The target is a nitrogen regulatory P-II protein from Streptacidiphilus. The binding site lies mainly along two helices that mix nonpolar and charged side chains.

Target sequence: MKLITAVLPASGFERVHEALRTLGIPGVTVTTVFARGVGPAHDEVYRGTRRRVELQPAVRLDLVTPDADAPDIVHVIAVAGVRGSIWVTPVERVVRIRTREWGETAL

The starting binder is a nanobody, numbered sequentially along its chain: QVQLVESGGGLVQAGGSLRLSCAASESLSSIKYVGWFRQAPGPEREFVATIRWSRGRTYYRNSVKGRFTISRDNAKNTVYLQMNNMKPEDTAVYYCAAQEGDYISGEDPFDYWGQGTQVTVSS

Co-folded model of the target and the binder:
């Protein structure tokens, strides 16, 4: 099992979400975050002083998938999102709370 | 090292059809994905469709699904985009792209790009 995580600018989220829905991905967790390196830094005036703003609003996606599917899901996120970062983490065990199912059947 | 050349672009009336071709200069047997992107006036190219070269599995932007079909001819090292029921919003420069290497986070997944072909849909 793999955990696929993506951090995307908000402009790419809708395209990625629709692409994952088209793939039939059943479960995606979405979190609003602030991230450095997702978009251009800028300056803002705050209390009469110029400040460098490097944290940009972004969207984090998390999903768990069988190992065999992970490369294609990463590909789809990358092409639909255009910008952002994607990483893949091994997952030792997955359990569905309601059914107590383990592994791929818990998805 | 792989060169991609698009053809088949042009002017079409709304509701019409065009077929784009992307010919590779050499075998695509080491290529993971081939795809079509488009750029209208604006800062970003947008994904249109990709095909996994080895298995033929296809992926589409939602707005073109059911209207556009990506396909491949392994023997000719060619990828096609059949565009049906075209709309004015499909007007763009269409680019062919190929991914040979693994995706690296924070980088463009596509290693080779064509020069593009103009598609214009008039009302």
């Amino acid at each position: 099992m793999k955990l696929i995580t993506a951090v995307l600018p908000a402009s790419g989220f809708e395209r990625v979400h629709e692409a994952l829905r088209t793939l039939g991905i059943p479960g995606v967790t979405v979190t609003t975050v602030f991230a450095r390196g997702v978009g251009p830094a800028h300056d803002e005036v705050y209390r009469g002083t110029r400040r460098r703003v490097e944290l940009q609003p972004a969207v984090r996606l998390d999903l768990v998938t069988p190992d065999a599917d992970a490369p294609d899901i990463v590909h789809v996120i990358a092409v639909a999102g255009v910008r952002g970062s994607i990483w893949v983490t091994p997952v030792e065990r997955v359990v569905r709370i309601r059914t107590r199912e383990w592994g791929e059947t818990a998805l | 090292q792989v060169q991609l050349v698009e053809s088949g672009g042009g002017l079409v009336q709304a509701g019409g059809s065009l077929r784009l071709s992307c010919a590779a200069s050499e075998s695509l047997s080491s290529i993971k994905y081939v795809g079509w992107f488009r750029q209208a006036p604006g800062p970003e190219r947008e994904f249109v469709a990709t095909i996994r070269w080895s298995r033929g599995r296809t992926y589409y932007r939602n707005s073109v699904k059911g209207r556009f079909t990506i396909s491949r001819d392994n023997a000719k090292n060619t990828v096609y985009l059949q565009m049906n029921n075209m709309k004015p919003e499909d007007t763009a420069v269409y680019y062919c792209a190929a991914q040979e290497g693994d995706y690296i986070s924070g980088e463009d997944p596509f290693d080779y790009w064509g020069q593009g072909t103009q598609v214009t849909v008039s009302s």

All structures and verdicts on binding here are predictions from a modeled interface, not measurements. Each variant is compared with the parent, the best design so far, and its substitutions are kept only if it replaces that parent.

## Tyr103Ile

How does Tyr103Ile affect predicted binding? Negatively. In the parent, Tyr103 of the binder's CDR3 loop rests against target Val74, Ala78 and Ile86. The variant cannot be placed reliably, so its contacts are unknown, but a shorter, branched side chain may cover this nonpolar patch less well than a ring.

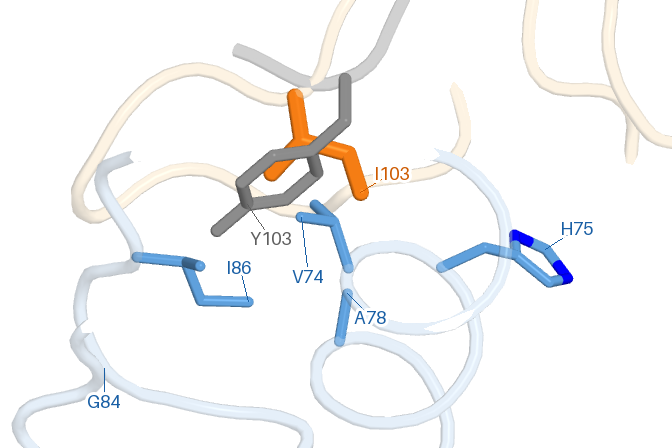
Tyr103Ile is shown near target Val74, Ala78 and Ile86, with the old side chain gray, the new one orange and target residues blue. Each close-up shows one of several predicted models, with close polar atoms joined by dashes; some don't hold up in repeat predictions, and the text doesn't count them.

## Tyr33Met, Tyr59Asp, Pro109Val and Phe110Ile

Is the binder worse than its parent after Tyr33Met, Tyr59Asp, Pro109Val and Phe110Ile? Yes, it is predicted to bind far worse. Three rings that touch target His75 disappear together, and Asp59 puts a negative charge where tyrosine hydrogen-bonds to target Asp72. Either change could hurt, though no dependable pose confirms it.

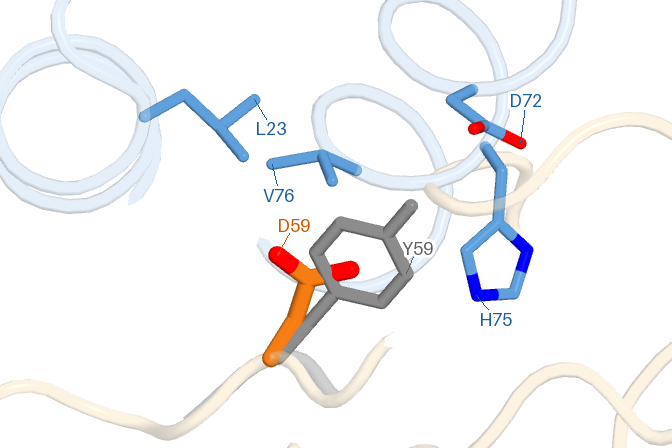
Tyr59Asp is laid onto the parent's pose beside target Leu23, Asp72, His75 and Val76.

## Tyr33Phe and Ser105Gln

Would Tyr33Phe with Ser105Gln make a stronger or weaker binder? Weaker, by prediction. Phenylalanine lacks the hydroxyl that links Tyr33 in CDR1 to target Asp72, while glutamine may be too long to copy serine's hydrogen bond to the backbone of target Ile86. The new pose is uncertain, and the effects cannot be separated.

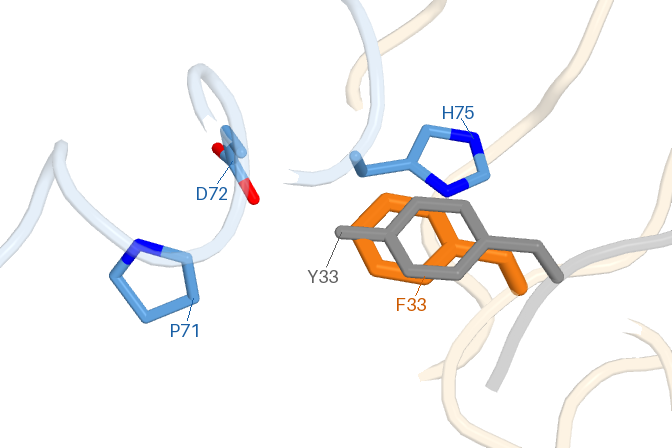
Tyr33Phe is shown with target Pro71, Asp72 and His75.

## Thr50Ser, Tyr103Phe, Gly106Ser and Phe110Trp

Should we worry that Thr50Ser, Tyr103Phe, Gly106Ser and Phe110Trp might harm binding? Yes, it is predicted to worsen. These conservative substitutions remove a methyl group beside target His75, enlarge the ring that meets target His75 and Val79, and alter CDR3 near target Val74 and Gly84. Without a trustworthy pose, the cause stays open.

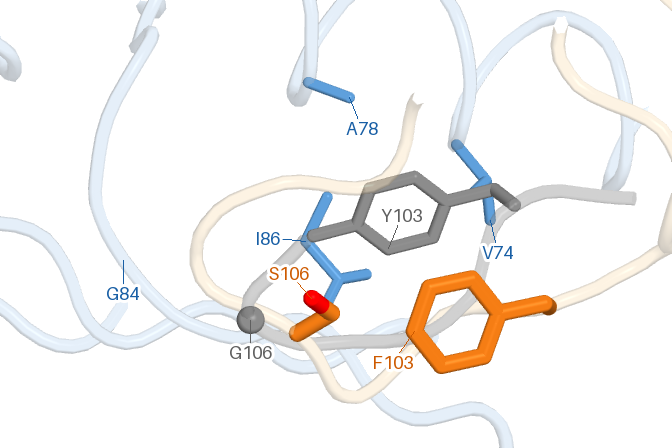
Tyr103Phe and Gly106Ser appear with target Val74, Ala78, Gly84 and Ile86.

## Ile104Pro

What does Ile104Pro do to predicted binding? It improves it, and this variant becomes the parent. Ile104 has no stable contact, and proline only grazes target Val74. Nearby, binder Asp102 and Tyr103 gain contact with target Pro71, and binder Tyr33 settles against target Asp72. Some packing is lost, between binder Tyr59 and target Asp72 and His75, and between binder Tyr103 and target Ala78. Proline restricts the backbone, so the benefit may come from shaping CDR3.

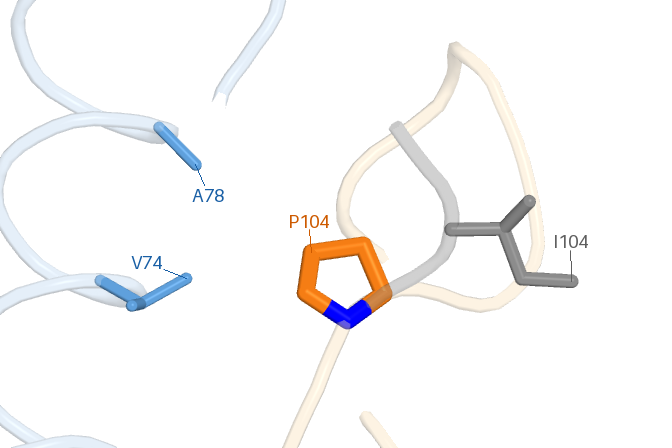
Ile104Pro is shown with target Val74 and Ala78.

## Tyr59His and Tyr103Trp

Do Tyr59His and Tyr103Trp leave a worse binder than the parent? Yes, computed binding is weaker. His59 keeps target Val76 and adds Leu23, while Trp103 keeps target Pro71 and Val74 and adds Ala70 and Val88. Binder Tyr33 stops pressing against target Asp72, but the contacts do not clearly explain the decline. Touching more residues need not mean fitting better.

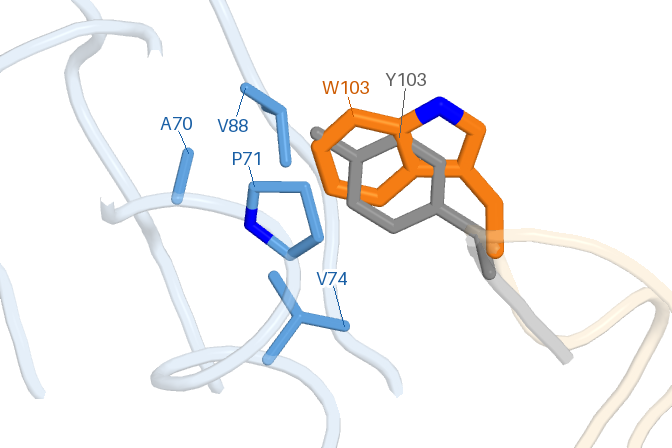
Tyr103Trp appears among target Ala70, Pro71, Val74 and Val88.

## Tyr59Thr

With Tyr59Thr, would you expect stronger or weaker binding? The prediction is weaker. Tyr59 in CDR2 lies against target Val76, which threonine scarcely reaches. Binder Tyr33 also loses its packing against target Asp72, and binder Gln99 its hydrogen bond to target His75, suggesting that the large ring helps seat other residues.

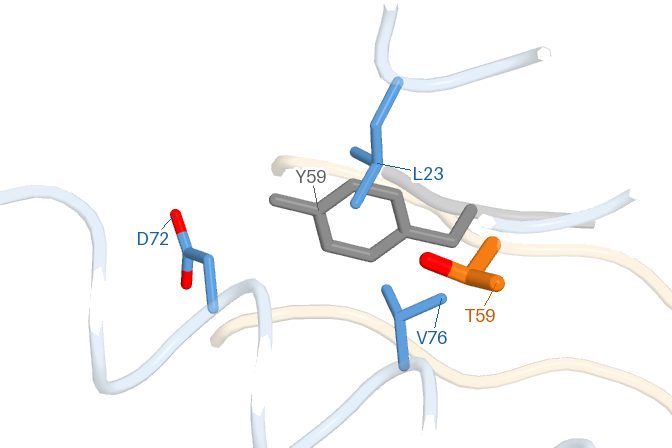
Tyr59Thr is shown with target Leu23, Asp72 and Val76.

## Arg55Ser, Pro104Leu, Ser105Asp and Pro109Ile

Are Arg55Ser, Pro104Leu, Ser105Asp and Pro109Ile cause for concern? Yes, binding is expected to weaken. In the parent, Arg55 and Ser105 have no lasting contacts, and the prolines only brush target Val74 and Ala78. The variant's placement is unresolved, but removing both prolines may loosen CDR3.

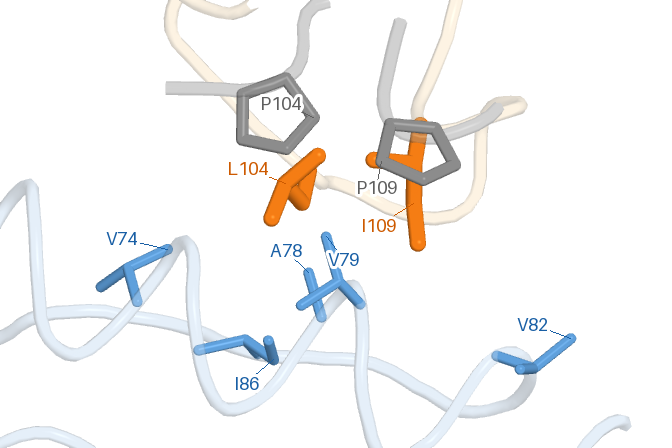
Pro109Ile and Pro104Leu appear near target Val74, Ala78 and Val79.

## Tyr33Phe, Arg52Trp, Arg57Ala and Tyr103Gln

How does binding respond to Tyr33Phe, Arg52Trp, Arg57Ala and Tyr103Gln? It is predicted to fall sharply. The substitutions remove the hydroxyl and charges that bond to target Asp72, along with the ring against target Pro71 and Val74. No reliable pose emerges, and the blame may be shared.

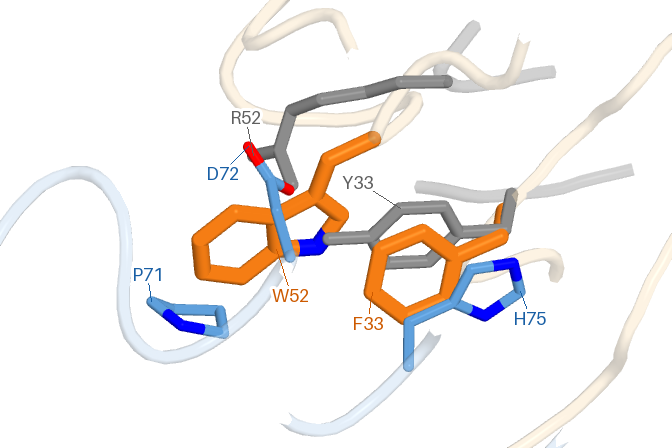
Tyr33Phe and Arg52Trp are shown with target Pro71, Asp72 and His75.

## Thr50Asn and Asp102Glu

Is a variant with Thr50Asn and Asp102Glu worse than the parent? Yes, modeled binding declines. Thr50 both touches and hydrogen-bonds to target His75, and Asp102 meets target Pro71. The longer replacements may fit these close contacts poorly, although their positions cannot be established.

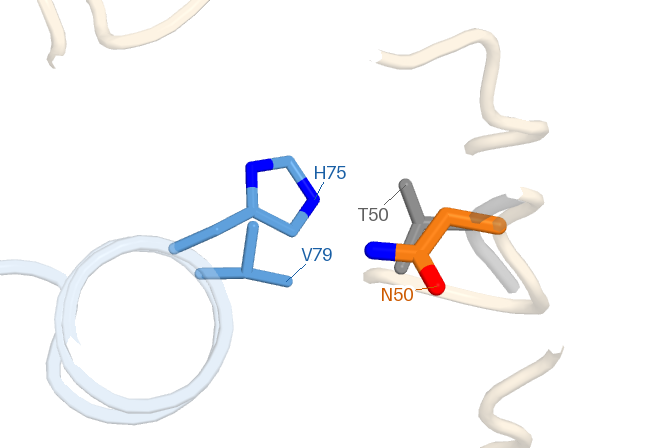
Thr50Asn appears beside target His75 and Val79.

## Arg55Ser and Arg57Met

Would Arg55Ser and Arg57Met strengthen or weaken the binder? They greatly strengthen predicted binding, and both pass into the new parent. Position 55 makes no persistent contact before or after. Met57 trades a salt bridge with target Asp72 for packing against it, while binder Arg52 keeps its own bridge. A close approach of like charges, binder Arg61 and target Arg15, also disappears. Thinning the crowded positive charge in CDR2 may help, but neither substitution is tested alone.

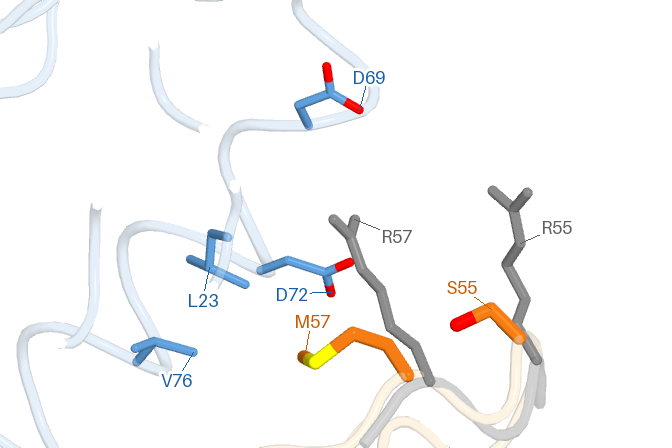
Arg57Met and Arg55Ser are shown with target Leu23, Asp69, Asp72 and Val76.

## Thr50Tyr, Arg52His, Tyr103Ser and Phe110Asn

Should we fear for binding with Thr50Tyr, Arg52His, Tyr103Ser and Phe110Asn? Yes, a large loss is predicted. With no credible pose, the parent's contacts are the only guide. Tyrosine may crowd target His75, mostly neutral histidine is a poor salt-bridge partner for target Asp72, and small polar groups replace the rings against target Val74 and Val79.

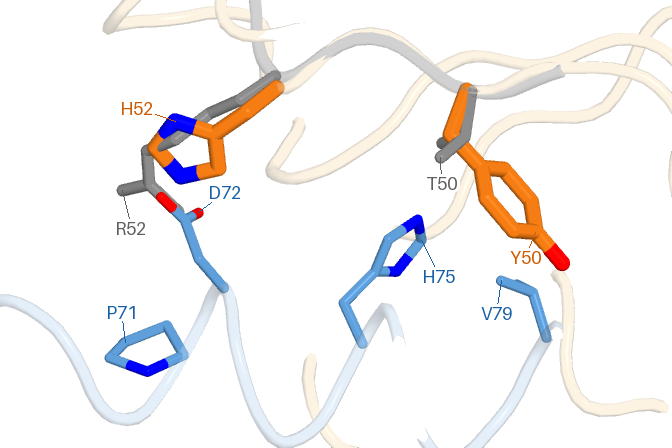
Thr50Tyr and Arg52His are laid onto the parent's pose near target Pro71, Asp72, His75 and Val79.

## Tyr33Phe, Val34Ile, Gly101Glu and Phe110Leu

How do Tyr33Phe, Val34Ile, Gly101Glu and Phe110Leu affect predicted binding? Positively, so all four are carried forward. Phe33 gives up hydrogen bonds to target Pro71 and Asp72 but still lies against Asp72 and His75. Leu110 loses the old ring's contacts with target His75 and Val79, and positions 34 and 101 have no consistent contacts either way.

Elsewhere, binder Phe37, Arg52 and Tyr59 gain packing against target Val79, Asp72 and Leu23, respectively. Binder Met57 leaves target Asp72, and binder Tyr59 leaves target Ala19 and Val79. This resettling may outweigh the losses, but no single substitution can take the credit.

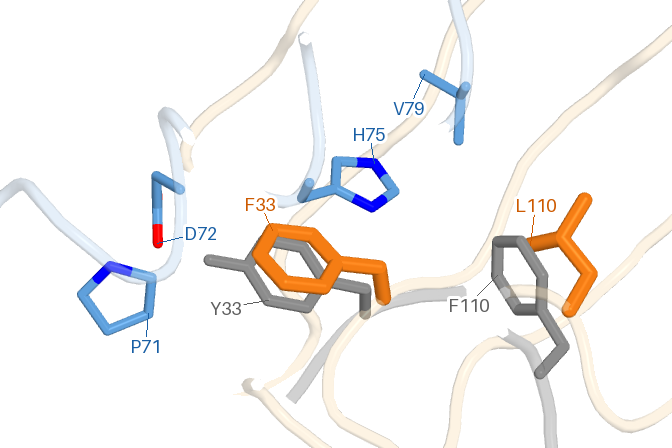
Tyr33Phe and Phe110Leu appear with target Pro71, Asp72, His75 and Val79.

## Phe33Gln

Does Phe33Gln give a worse binder than the parent? Yes, far worse in the prediction, and here one substitution is responsible. Phe33 offers a broad face to target Asp72 and His75. The variant has no convincing pose, but flexible, polar glutamine probably cannot replace that surface.

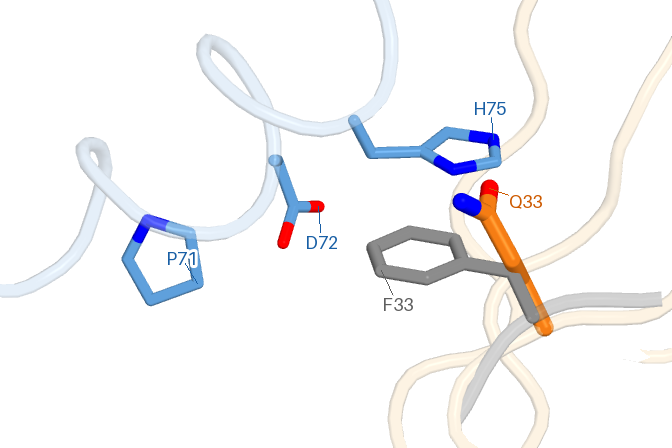
Phe33Gln is laid onto the parent's pose beside target Pro71, Asp72 and His75.

## Arg52Gly and Pro109Ala

After Arg52Gly and Pro109Ala, is the binder stronger or weaker? Weaker, as modeled. Glycine loses the salt bridge and packing with target Asp72, and alanine only skims target Ala78, where proline sat closely. The pose shifts: binder Ser55 takes over from Tyr59 in hydrogen-bonding to target Asp72, and binder Phe37 leaves target Val79. New contacts from binder Phe33 to target Pro71 and binder Met57 to target Leu23 apparently fail to compensate.

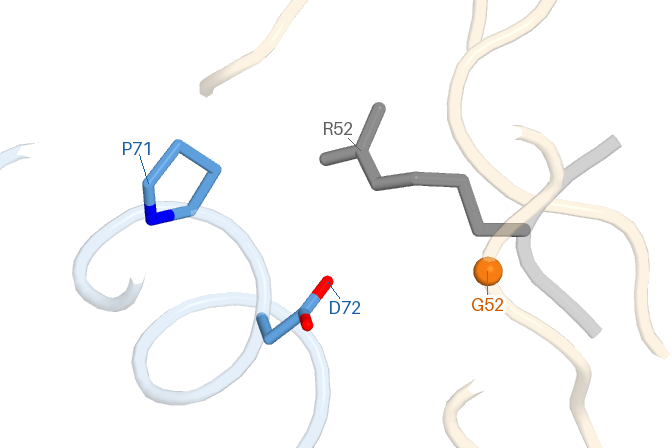
Arg52Gly is shown with target Pro71 and Asp72.

## Phe33Thr and Asp102Asn

Is there reason to worry about Phe33Thr with Asp102Asn? Yes, computed binding drops steeply. Threonine removes the ring against target Asp72 and His75, and asparagine removes a charge beside target Pro71. The pose is undetermined, but the Phe33Gln result makes the missing ring the likelier cause.

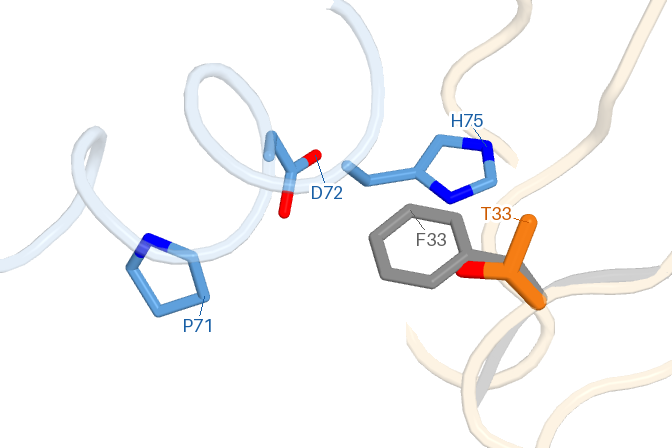
Phe33Thr is laid onto the parent's pose near target Pro71, Asp72 and His75.

## Phe33Met, Tyr59Ile, Asp102Glu and Tyr103Arg

What happens to binding with Phe33Met, Tyr59Ile, Asp102Glu and Tyr103Arg? It is predicted to become much weaker, so the parent stays. Three interface rings are lost, isoleucine cannot copy tyrosine's hydrogen bond to target Asp72, and arginine brings charge to a position facing nonpolar target Pro71, Val74 and Val88. These are plausible causes only, since the variant cannot be positioned securely.

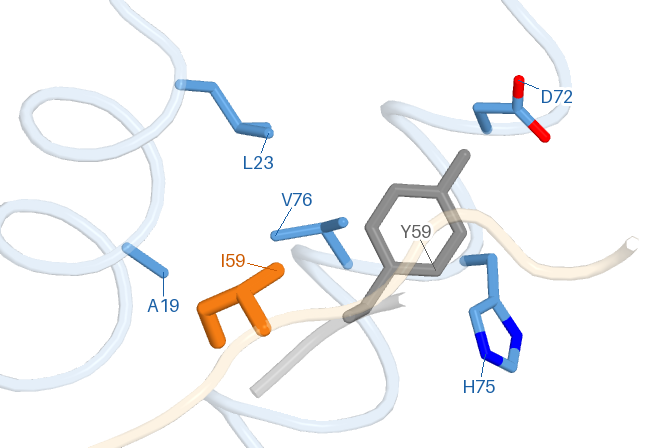
Tyr59Ile appears with target Leu23, Asp72, His75 and Val76.

## What the target favors

The best design carries Tyr33Phe, Val34Ile, Arg55Ser, Arg57Met, Gly101Glu, Ile104Pro and Phe110Leu. Its interface is modeled with confidence, and it is predicted to bind far better than the starting nanobody.

Final sequence: QVQLVESGGGLVQAGGSLRLSCAASESLSSIKFIGWFRQAPGPEREFVATIRWSSGMTYYRNSVKGRFTISRDNAKNTVYLQMNNMKPEDTAVYYCAAQEEDYPSGEDPLDYWGQGTQVTVSS

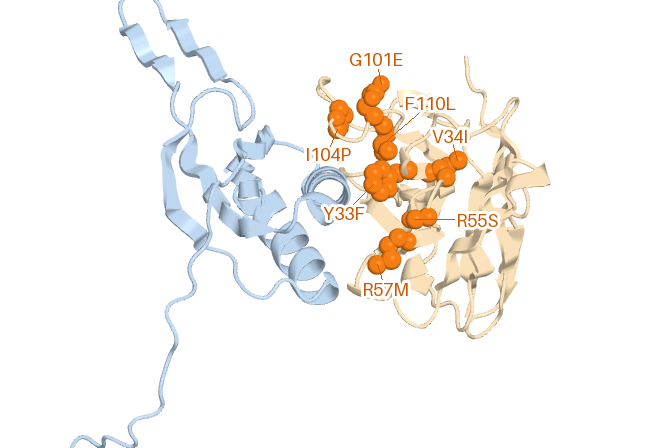
The final complex shows the target in pale blue and the binder in pale orange, with side chains that differ from the start as orange spheres.

The predictions favor three aromatic anchors on the binder. Position 33 takes a ring against target Asp72 and His75, with the hydroxyl dispensable in the final setting. Tyr59 spans target Leu23 and Val76 while hydrogen-bonding to Asp72, and Tyr103 covers target Pro71, Val74 and Val88. At each position, a lone nonaromatic substitution weakens predicted binding.

Around these anchors, the favored design pairs binder Arg52 with target Asp72, offers target His75 hydrogen bonds from binder Thr50 and Gln99, and covers target Val79 with framework Phe37 and Phe47. The predictions also favor proline at binder position 104, and serine and methionine together over arginines at 55 and 57. They argue against small or charged replacements for the anchor rings and, less directly because the substitutions come in groups, against enlarging Thr50, removing Arg52 or replacing the CDR3 prolines.